User: A tryptophan sits on a strand between two arginines in my target, a putative SPP1-family phage head-tail adaptor from Alphaproteobacteria. What does an antibody Fv need to bind there?

Target: MTAGKLDRRALFQSPVSGDDGYGNQVTGEWKDEFTRWAGALFLKGGEAVLASRLEGKQPVVVTVRADSDTARITPEWRCAIDGRNYNIREIPRRSDNRLYLEFLAESGVAI

Starting Fv: VH: QVQLVQSGAEVKKPGASVKVSCKASGYTFTDHANHWVRQAPGQGLEWMGYILAVFRVTKYNEKFRGKATMTSDTSASTAYMELSSLRSDDTAVYYCARGEPESETLDYWGQGTTVTVSS VL: DIVMTQSPSTLSASVGDRVTITCKASQDIDIHIAWYQQKPGKAPKLLISDIDDLESGVPSRFSGSGSGTEFTLTISSLQPDDFATYFCQQYDSDPLTFGQGTKLEIK

Structure prediction before any mutation:
């Protein structure tokens, strides 16, 4: 189930602009942007997916409705689903019917 | 069946506070945002914000930031909204509402709580 | 904030009439519009979402149409139960915003 069933609530967060003075994003502080209904497909198999899991990460494809708020999602953001944080790994892609955005995210990243 | 039952009407003096309750039943309380909507006498609807208990996250309409405080008690499936420093223009009916699954619409509403602020 | 402007503010009509209520958004909201009915002393009731998707139990005489910035609610043959105030609401971007309402009165 990758689109059309949005049965989870996701919290989207952007990084707070406390950079290191060199333009690098400073992790550790997050601004709550909005929550939306989301679908989550937890990925298994494939070499790229396997490599991500060997690094202690859980890759997931997230689906949300496309709207003016979700259009602001960037790879610098994260989302929380079922009490776990997922770092967003790509610019969200619009679905074939253009009603949804889909993107890869991954759980768990230590700095 | 989905129900939202609000606390009864309140009459308050300026400067007081009030806490309105909204008890949910017939669905998993923590899976839905609980929204609050204001309707002043003879006026339209104003969205005040929501609380999402699963993340302990609130989203306020900036118009009501500092006026309204939204909380919840998940063990009682109850959302609360407290209005502080009441003024006469806070007189309104206050509704709680459930976010519809898979959309950002409001599919079930409480019966409303009238708050009257007068000296 | 996205401003929703309804017209007319008040509409007088008779049972059996076809009525149309219009809502204009201050920016493109795609399909993200809902319509609510409110009777005096009662909470609003969701009628339509996503332009034209009727909620369960809503009579088929209610319909929605429009796109982008302009949307309509149509009641094809007005019934006594339909005299109420109607609100549009956008959910394309937070904060959620409502139109000011259209009061549908008996003529």
């Amino acid at each position: 189930m990758t689109a059309g069933k949005l049965d989870r609530r996701a919290l989207f967060q952007s990084p707070v602009s406390g950079d290191d003075g060199y333009g690098n994003q400073v992790t550790g502080e997050w601004k709550d942007e909005f929550t939306r209904w989301a679908g989550a497909l937890f990925l298994k198999g494939g070499e790229a997916v396997l490599a991500s899991r060997l690094e202690g990460k859980q890759p997931v494809v997230v689906t949300v409705r496309a709207d003016s708020d979700t259009a602001r999602i960037t790879p610098e953001w994260r989302c929380a689903i079922d009490g776990r944080n997922y770092n967003i790994r790509e610019i969200p892609r619009r679905s074939d019917n253009r009603l949804y955005l889909e993107f890869l995210a991954e759980s768990g990243v230590a700095i | 069946q989905v129900q939202l039952v609000q606390s009864g009407a309140e009459v308050k003096k300026p400067g007081a506070s009030v806490k309105v309750s909204c008890k949910a039943s017939g669905y998993t309380f923590t899976d839905h945002a609980n929204h609050w909507v204001r309707q002043a006498p003879g006026q339209g609807l104003e969205w005040m914000g929501y609380i999402l208990a699963v993340f302990r996250v609130t989203k306020y309409n900036e118009k009501f930031r500092g006026k309204a405080t939204m909380t919840s008690d998940t063990s009682a499936s109850t959302a609360y909204m407290e209005l502080s420093s009441l003024r006469s223009d806070d007189t309104a009916v206050y509704y709680c509402a459930r976010g519809e699954p898979e959309s950002e619409t409001l599919d079930y509403w409480g019966q409303g709580t009238t708050v009257t602020v007068s000296s | 904030d996205i401003v929703m402007t309804q017209s007319p503010s008040t509409l007088s009509a008779s049972v059996g009439d076809r009525v149309t209520i219009t809502c204009k958004a201050s920016q493109d909201i795609d399909i993200h519009i809902a319509w609510y009915q409110q009777k005096p002393g009662k909470a609003p009731k969701l009628l339509i979402s996503d332009i034209d998707d009727l909620e369960s139990g809503v009579p088929s005489r209610f319909s929605g149409s429009g796109s982008g910035t302009e949307f309509t609610l149509t009641i094809s043959s007005l019934q006594p139960d339909d005299f109420a105030t109607y609100f549009c609401q956008q959910y394309d971007s937070d904060p959620l915003t409502f139109g000011q309402g259209t009061k549908l009165e008996i003529k």

Reply: Every structure and outcome here is a computed prediction, untested by experiment. H: and L: mark the antibody's heavy and light chains, each numbered sequentially; target residues, like that tryptophan, W37, have no prefix.

User: What does H:V54E do?

Reply: H:V54, in CDR-H2, has no lasting target contact. Glutamate is predicted to weaken binding greatly, leaving no reliable pose. The contacts don't explain why.

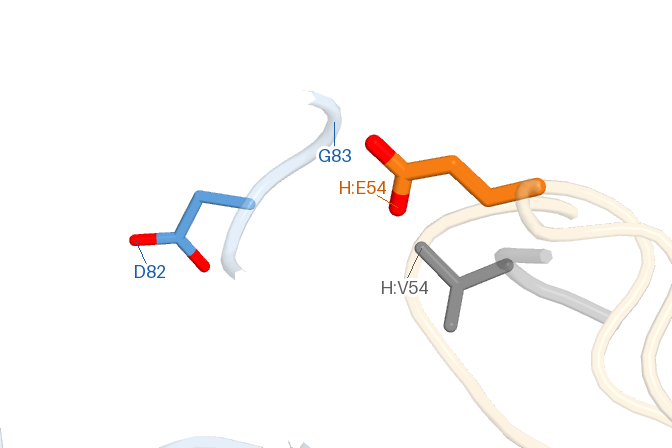
H:V54E near D82 and G83, with the old side chain gray, the new one orange and target residues blue. These views use one predicted model apiece and draw its polar contacts as dashes; the text goes by what most predictions agree on, which may be fewer bonds.

User: What about H:F55I, L:H32E, L:D92Y and L:S93D together?

Reply: H:F55 rests against R9, A10, L11 and A80, while the light-chain residues hydrogen-bond to A66, S68 and D69, respectively. This design is computed to be highly unfavorable and cannot be placed confidently. New acids near D67 and D69 may be repelled, but no substitution is isolated.

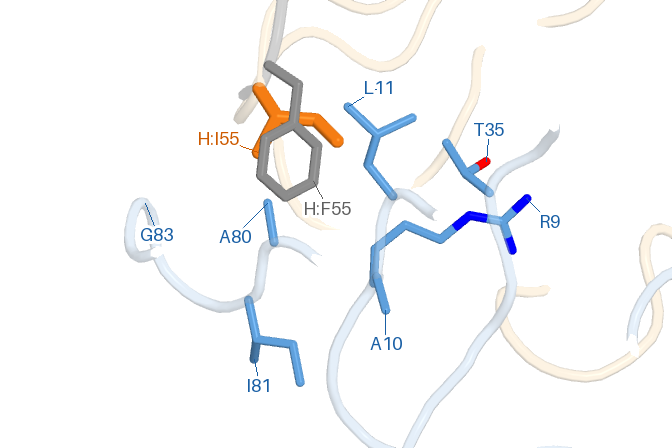
H:F55I laid onto the earlier design's pose, near R9, L11 and A80.

User: And H:P101L?

Reply: This CDR-H3 proline only grazes W37. Leucine is predicted to destabilize the complex severely. No dependable pose emerges; perhaps proline's rigidity shapes the loop.

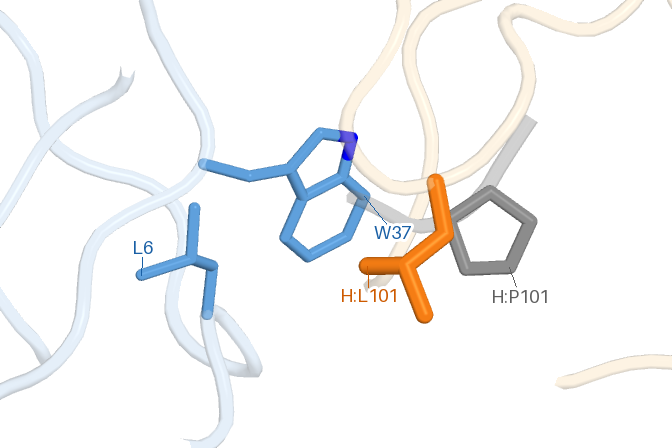
H:P101L beside target L6 and W37.

User: How does L:H32N fare?

Reply: The CDR-L1 histidine hydrogen-bonds to the A66 backbone and touches D67. Asparagine is predicted to strengthen binding, making this design the current lead. It keeps the A66 bond and adds one to R65, while L:D30 gains a salt bridge with R94. A compact amide probably fits this polar patch better.

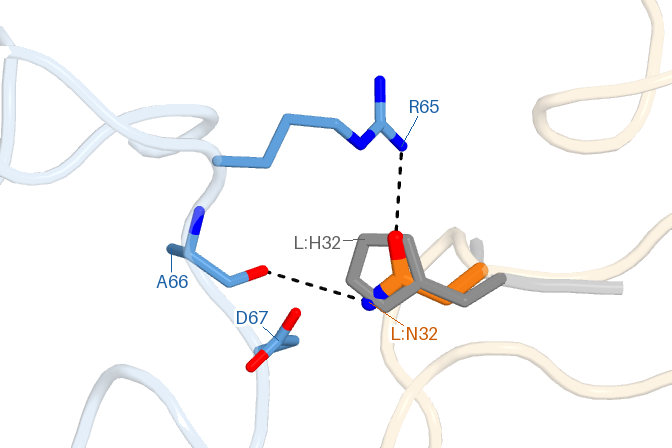
L:H32N with R65, A66 and D67.

User: Suppose we add H:D31M, H:H32L, H:E102W and L:S93K?

Reply: H:D31 brushes R9 and W37, H:H32 leans on W37, H:E102 bonds to the backbone of target L6, and L:S93 bonds to D69. The set is predicted to be very damaging. Both hydrogen bonds give way to simple packing, and H:Y50 loses its bond to the T35 backbone, which together may explain the cost.

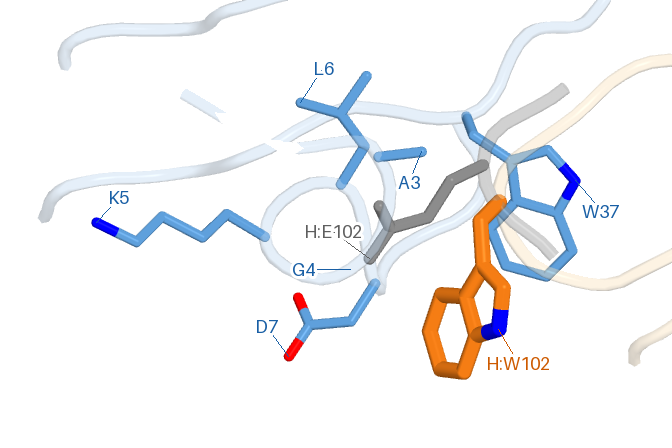
H:E102W near target L6, D7 and W37.

User: What happens with H:S103I?

Reply: This CDR-H3 serine hydrogen-bonds to W37 through its own backbone. Isoleucine is computed to be favorable and joins the current lead. The backbone bond persists and the L:D30 bridge to R94 disappears, so the contacts leave the gain unexplained.

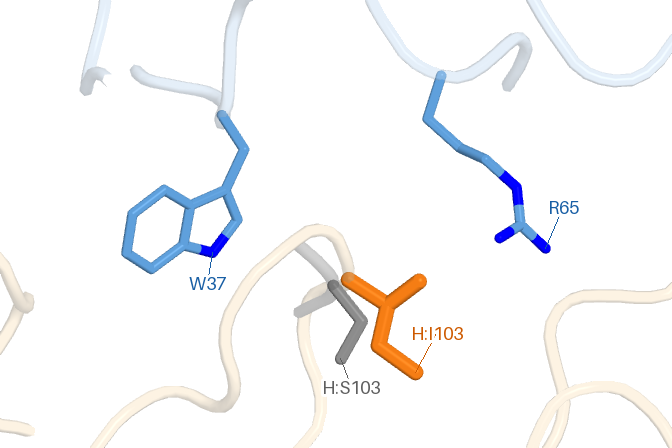
H:S103I beside W37 and R65.

User: And H:D31F, H:F55V, H:E100M and H:P101T?

Reply: H:D31 and H:P101 skim W37, the H:E100 backbone bonds to it, and H:F55 now rests on A80. Together they are predicted to weaken binding sharply. The valine and H:Y50 engage R9, but H:H32 leaves W37, H:L52 leaves T35, and H:Y50 loses the T35 backbone. The hold on that strand seems to loosen.

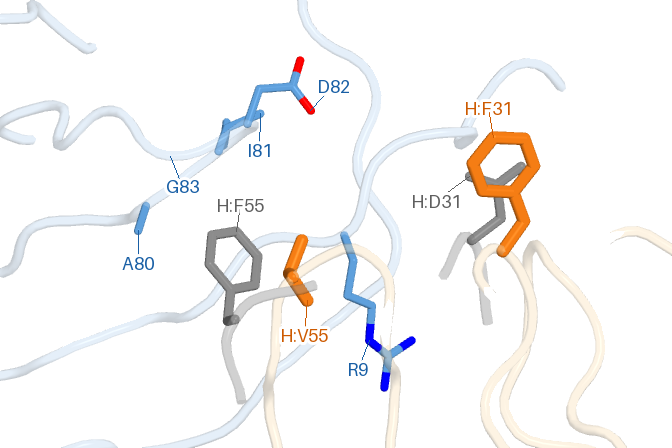
H:F55V and H:D31F with R9, A80 and D82.

User: What about H:E104F?

Reply: This CDR-H3 glutamate forms a salt bridge with R9 and lies against R36. Phenylalanine is predicted to be severely damaging, with no trustworthy pose. A bulky ring may fit poorly between the arginines.

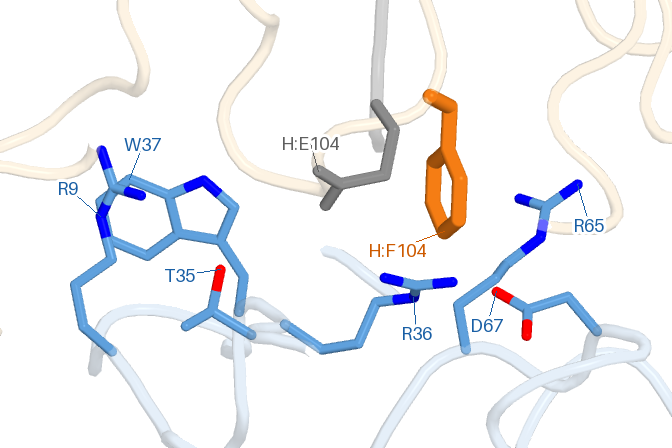
H:E104F among R9, R36 and W37.

User: What does L:D92N change?

Reply: The CDR-L3 aspartate contacts D67 and hydrogen-bonds with S68. Asparagine is computed to be unfavorable. It still bonds with S68, but its side chain loses that residue's backbone, where a carboxylate is probably the better acceptor.

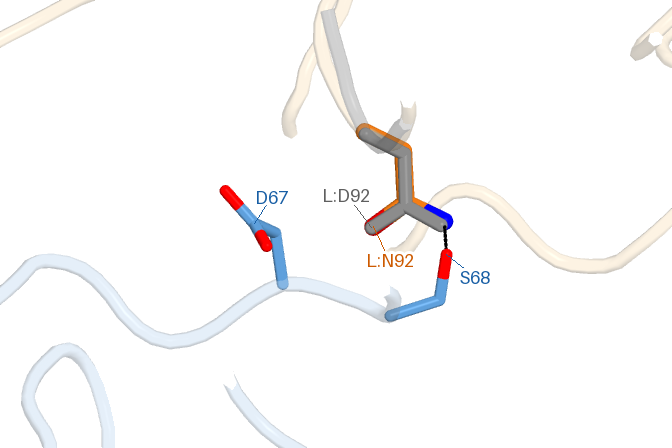
L:D92N beside D67 and S68.

User: And H:D31W?

Reply: The CDR-H1 aspartate lightly touches R9 and W37. Tryptophan is predicted to destabilize the complex greatly. It adds only a glancing contact with D82; losing negative charge near R9 may matter.

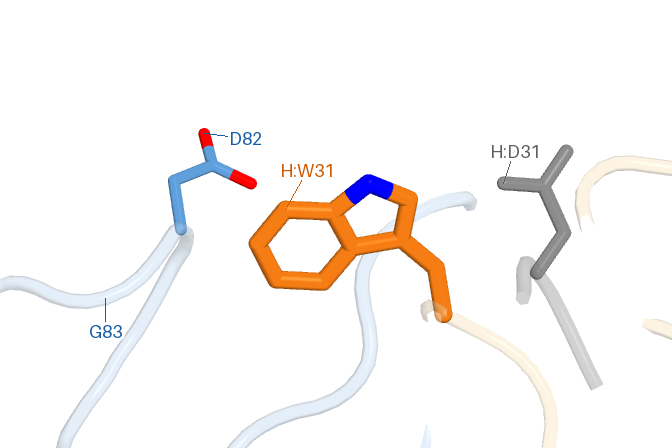
H:D31W near D82 and G83.

User: How about H:F55Y, H:G99D, H:E102G and H:I103S?

Reply: H:F55 sits on A80, H:G99 grazes W37, H:E102 holds target L6, and the H:I103 backbone bonds to W37. This design is predicted to be advantageous and becomes the current lead, with H:S103 restored. H:Y55 contacts L11 and A80 and hydrogen-bonds to the backbones of A80, D82 and G83. H:D99 forms a salt bridge with R9 and presses on W37, as H:P101 now does, while H:G102 gives up the L6 bond. The new hydroxyl and charge plausibly help, though neither is tested alone.

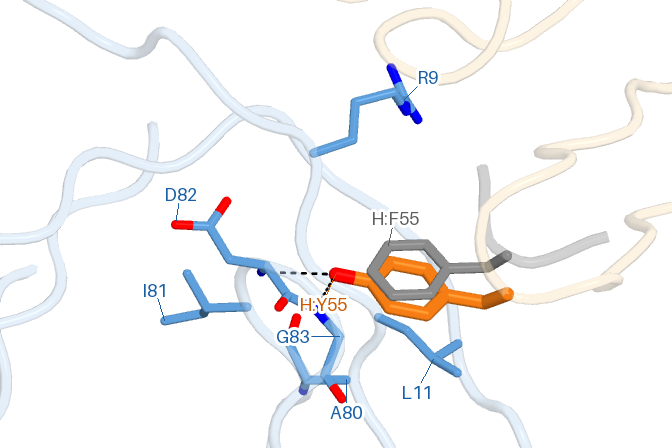
H:F55Y with L11, A80, D82 and G83.

User: What does H:E104S do here?

Reply: The glutamate still pairs with R9 and touches R36. Serine is predicted to be tolerated, with no clear gain, so the current lead stands. It makes no steady contact; H:D99 may now satisfy R9 sufficiently.

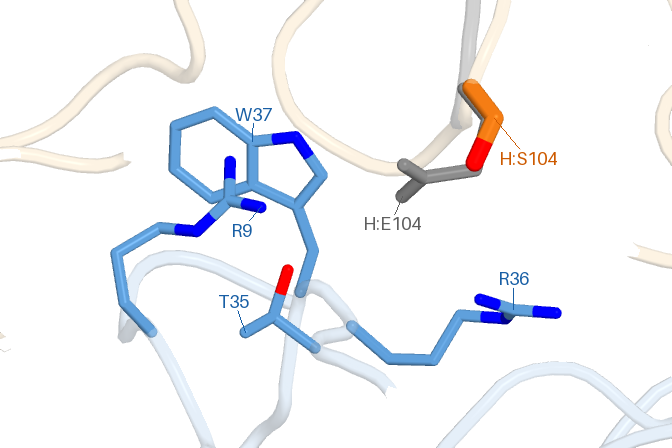
H:E104S near R9 and R36.

User: And H:H32F?

Reply: This CDR-H1 histidine lies against W37. The substitution is computed to be neutral and is not kept. Phenylalanine makes the same contact, suggesting either ring serves.

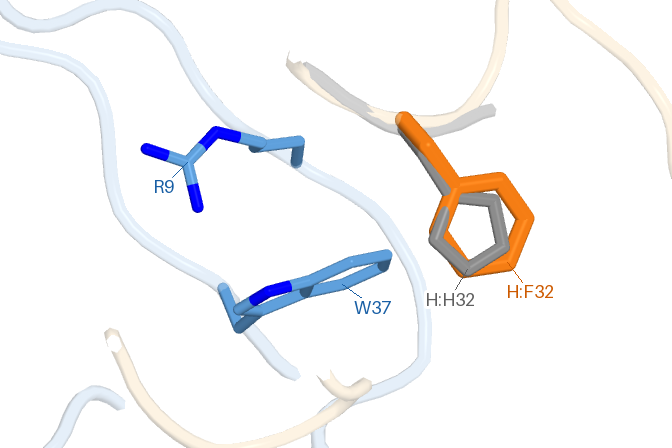
H:H32F beside R9 and W37.

User: What about H:E100Q, H:G102S, H:E104D and L:D94N?

Reply: H:E100 bonds to W37 through its backbone, H:G102 skims target L6, W37 and R65, H:E104 pairs with R9, and L:D94 pairs with R36. The combination is predicted to weaken binding greatly. H:S102 gains hydrogen bonds and H:D104 bridges both arginines, but L:N94 loses the R36 bridge and H:D99 no longer packs against R9. Removing two acids may outweigh the gains, though the effects cannot be separated.

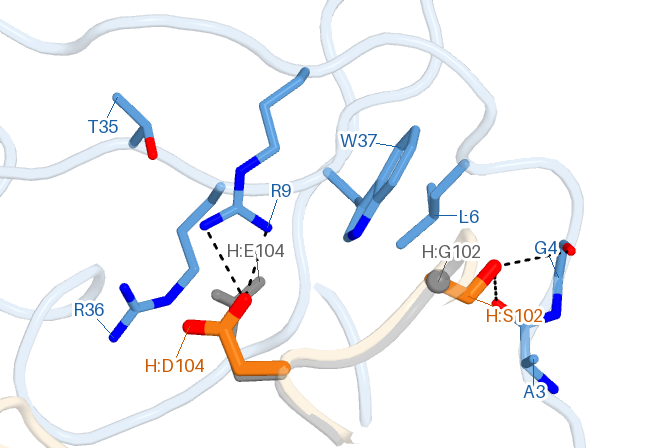
H:E104D and H:G102S with target A3, L6, R9 and R36.

User: How does L:D30S fare?

Reply: This CDR-L1 aspartate now only brushes A66 and R94. Predicted binding is essentially unchanged, and the current lead stays. Serine has no lasting contact, so the position looks peripheral.

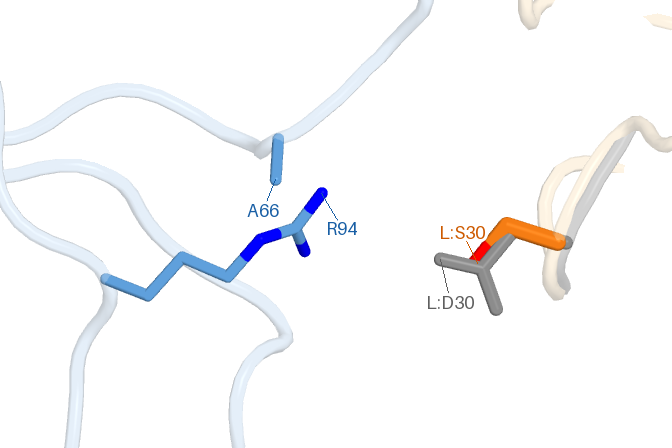
L:D30S near A66 and R94.

User: And H:E104W?

Reply: Replacing the glutamate that meets R9 and R36 is predicted to destabilize the complex. Tryptophan touches R36 but forfeits the salt bridge. Since serine also lacks that bridge, bulk is the likelier problem.

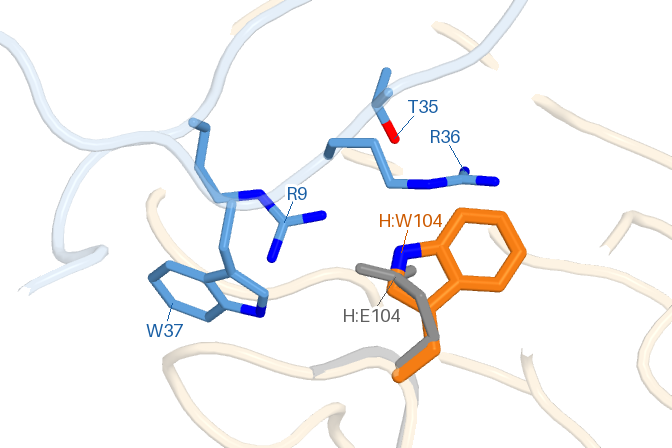
H:E104W among R9, R36 and W37.

User: Which design is best overall?

Reply: The one carrying L:H32N, H:F55Y, H:G99D and H:E102G. It is computed to be far more favorable than the start, with a confidently modelled interface.

Its sequence: VH: QVQLVQSGAEVKKPGASVKVSCKASGYTFTDHANHWVRQAPGQGLEWMGYILAVYRVTKYNEKFRGKATMTSDTSASTAYMELSSLRSDDTAVYYCARDEPGSETLDYWGQGTTVTVSS VL: DIVMTQSPSTLSASVGDRVTITCKASQDIDINIAWYQQKPGKAPKLLISDIDDLESGVPSRFSGSGSGTEFTLTISSLQPDDFATYFCQQYDSDPLTFGQGTKLEIK

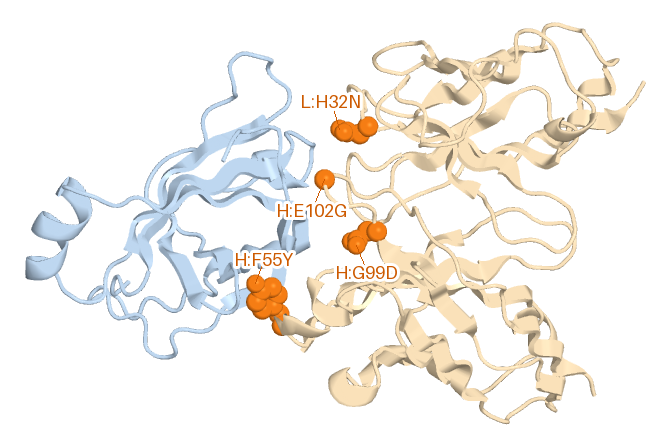
The final complex, with the target pale blue, the binder pale orange and side chains that differ from the start as orange spheres.

User: So what does this target want from a binder?

Reply: The predictions favor acids facing its arginines: H:D99 and H:E104 at R9, L:D94 at R36, and L:D50 at R65. W37 is held by a ring at H:32, proline at H:101 and backbone bonds from CDR-H3, while H:Y50 and H:L52 grip T35. Tyrosine appears to suit H:55, combining packing with hydrogen bonds around A80 to G83. The polar stretch from R65 to D69 favors compact hydrogen-bonding partners, notably L:N32 and L:D92.

There is latitude for serine at L:30, and at H:104 in the best design. The predictions argue against large aromatics at H:31 or H:104, glutamate at H:54, leucine at H:101, and even an amide in place of the acid at L:92.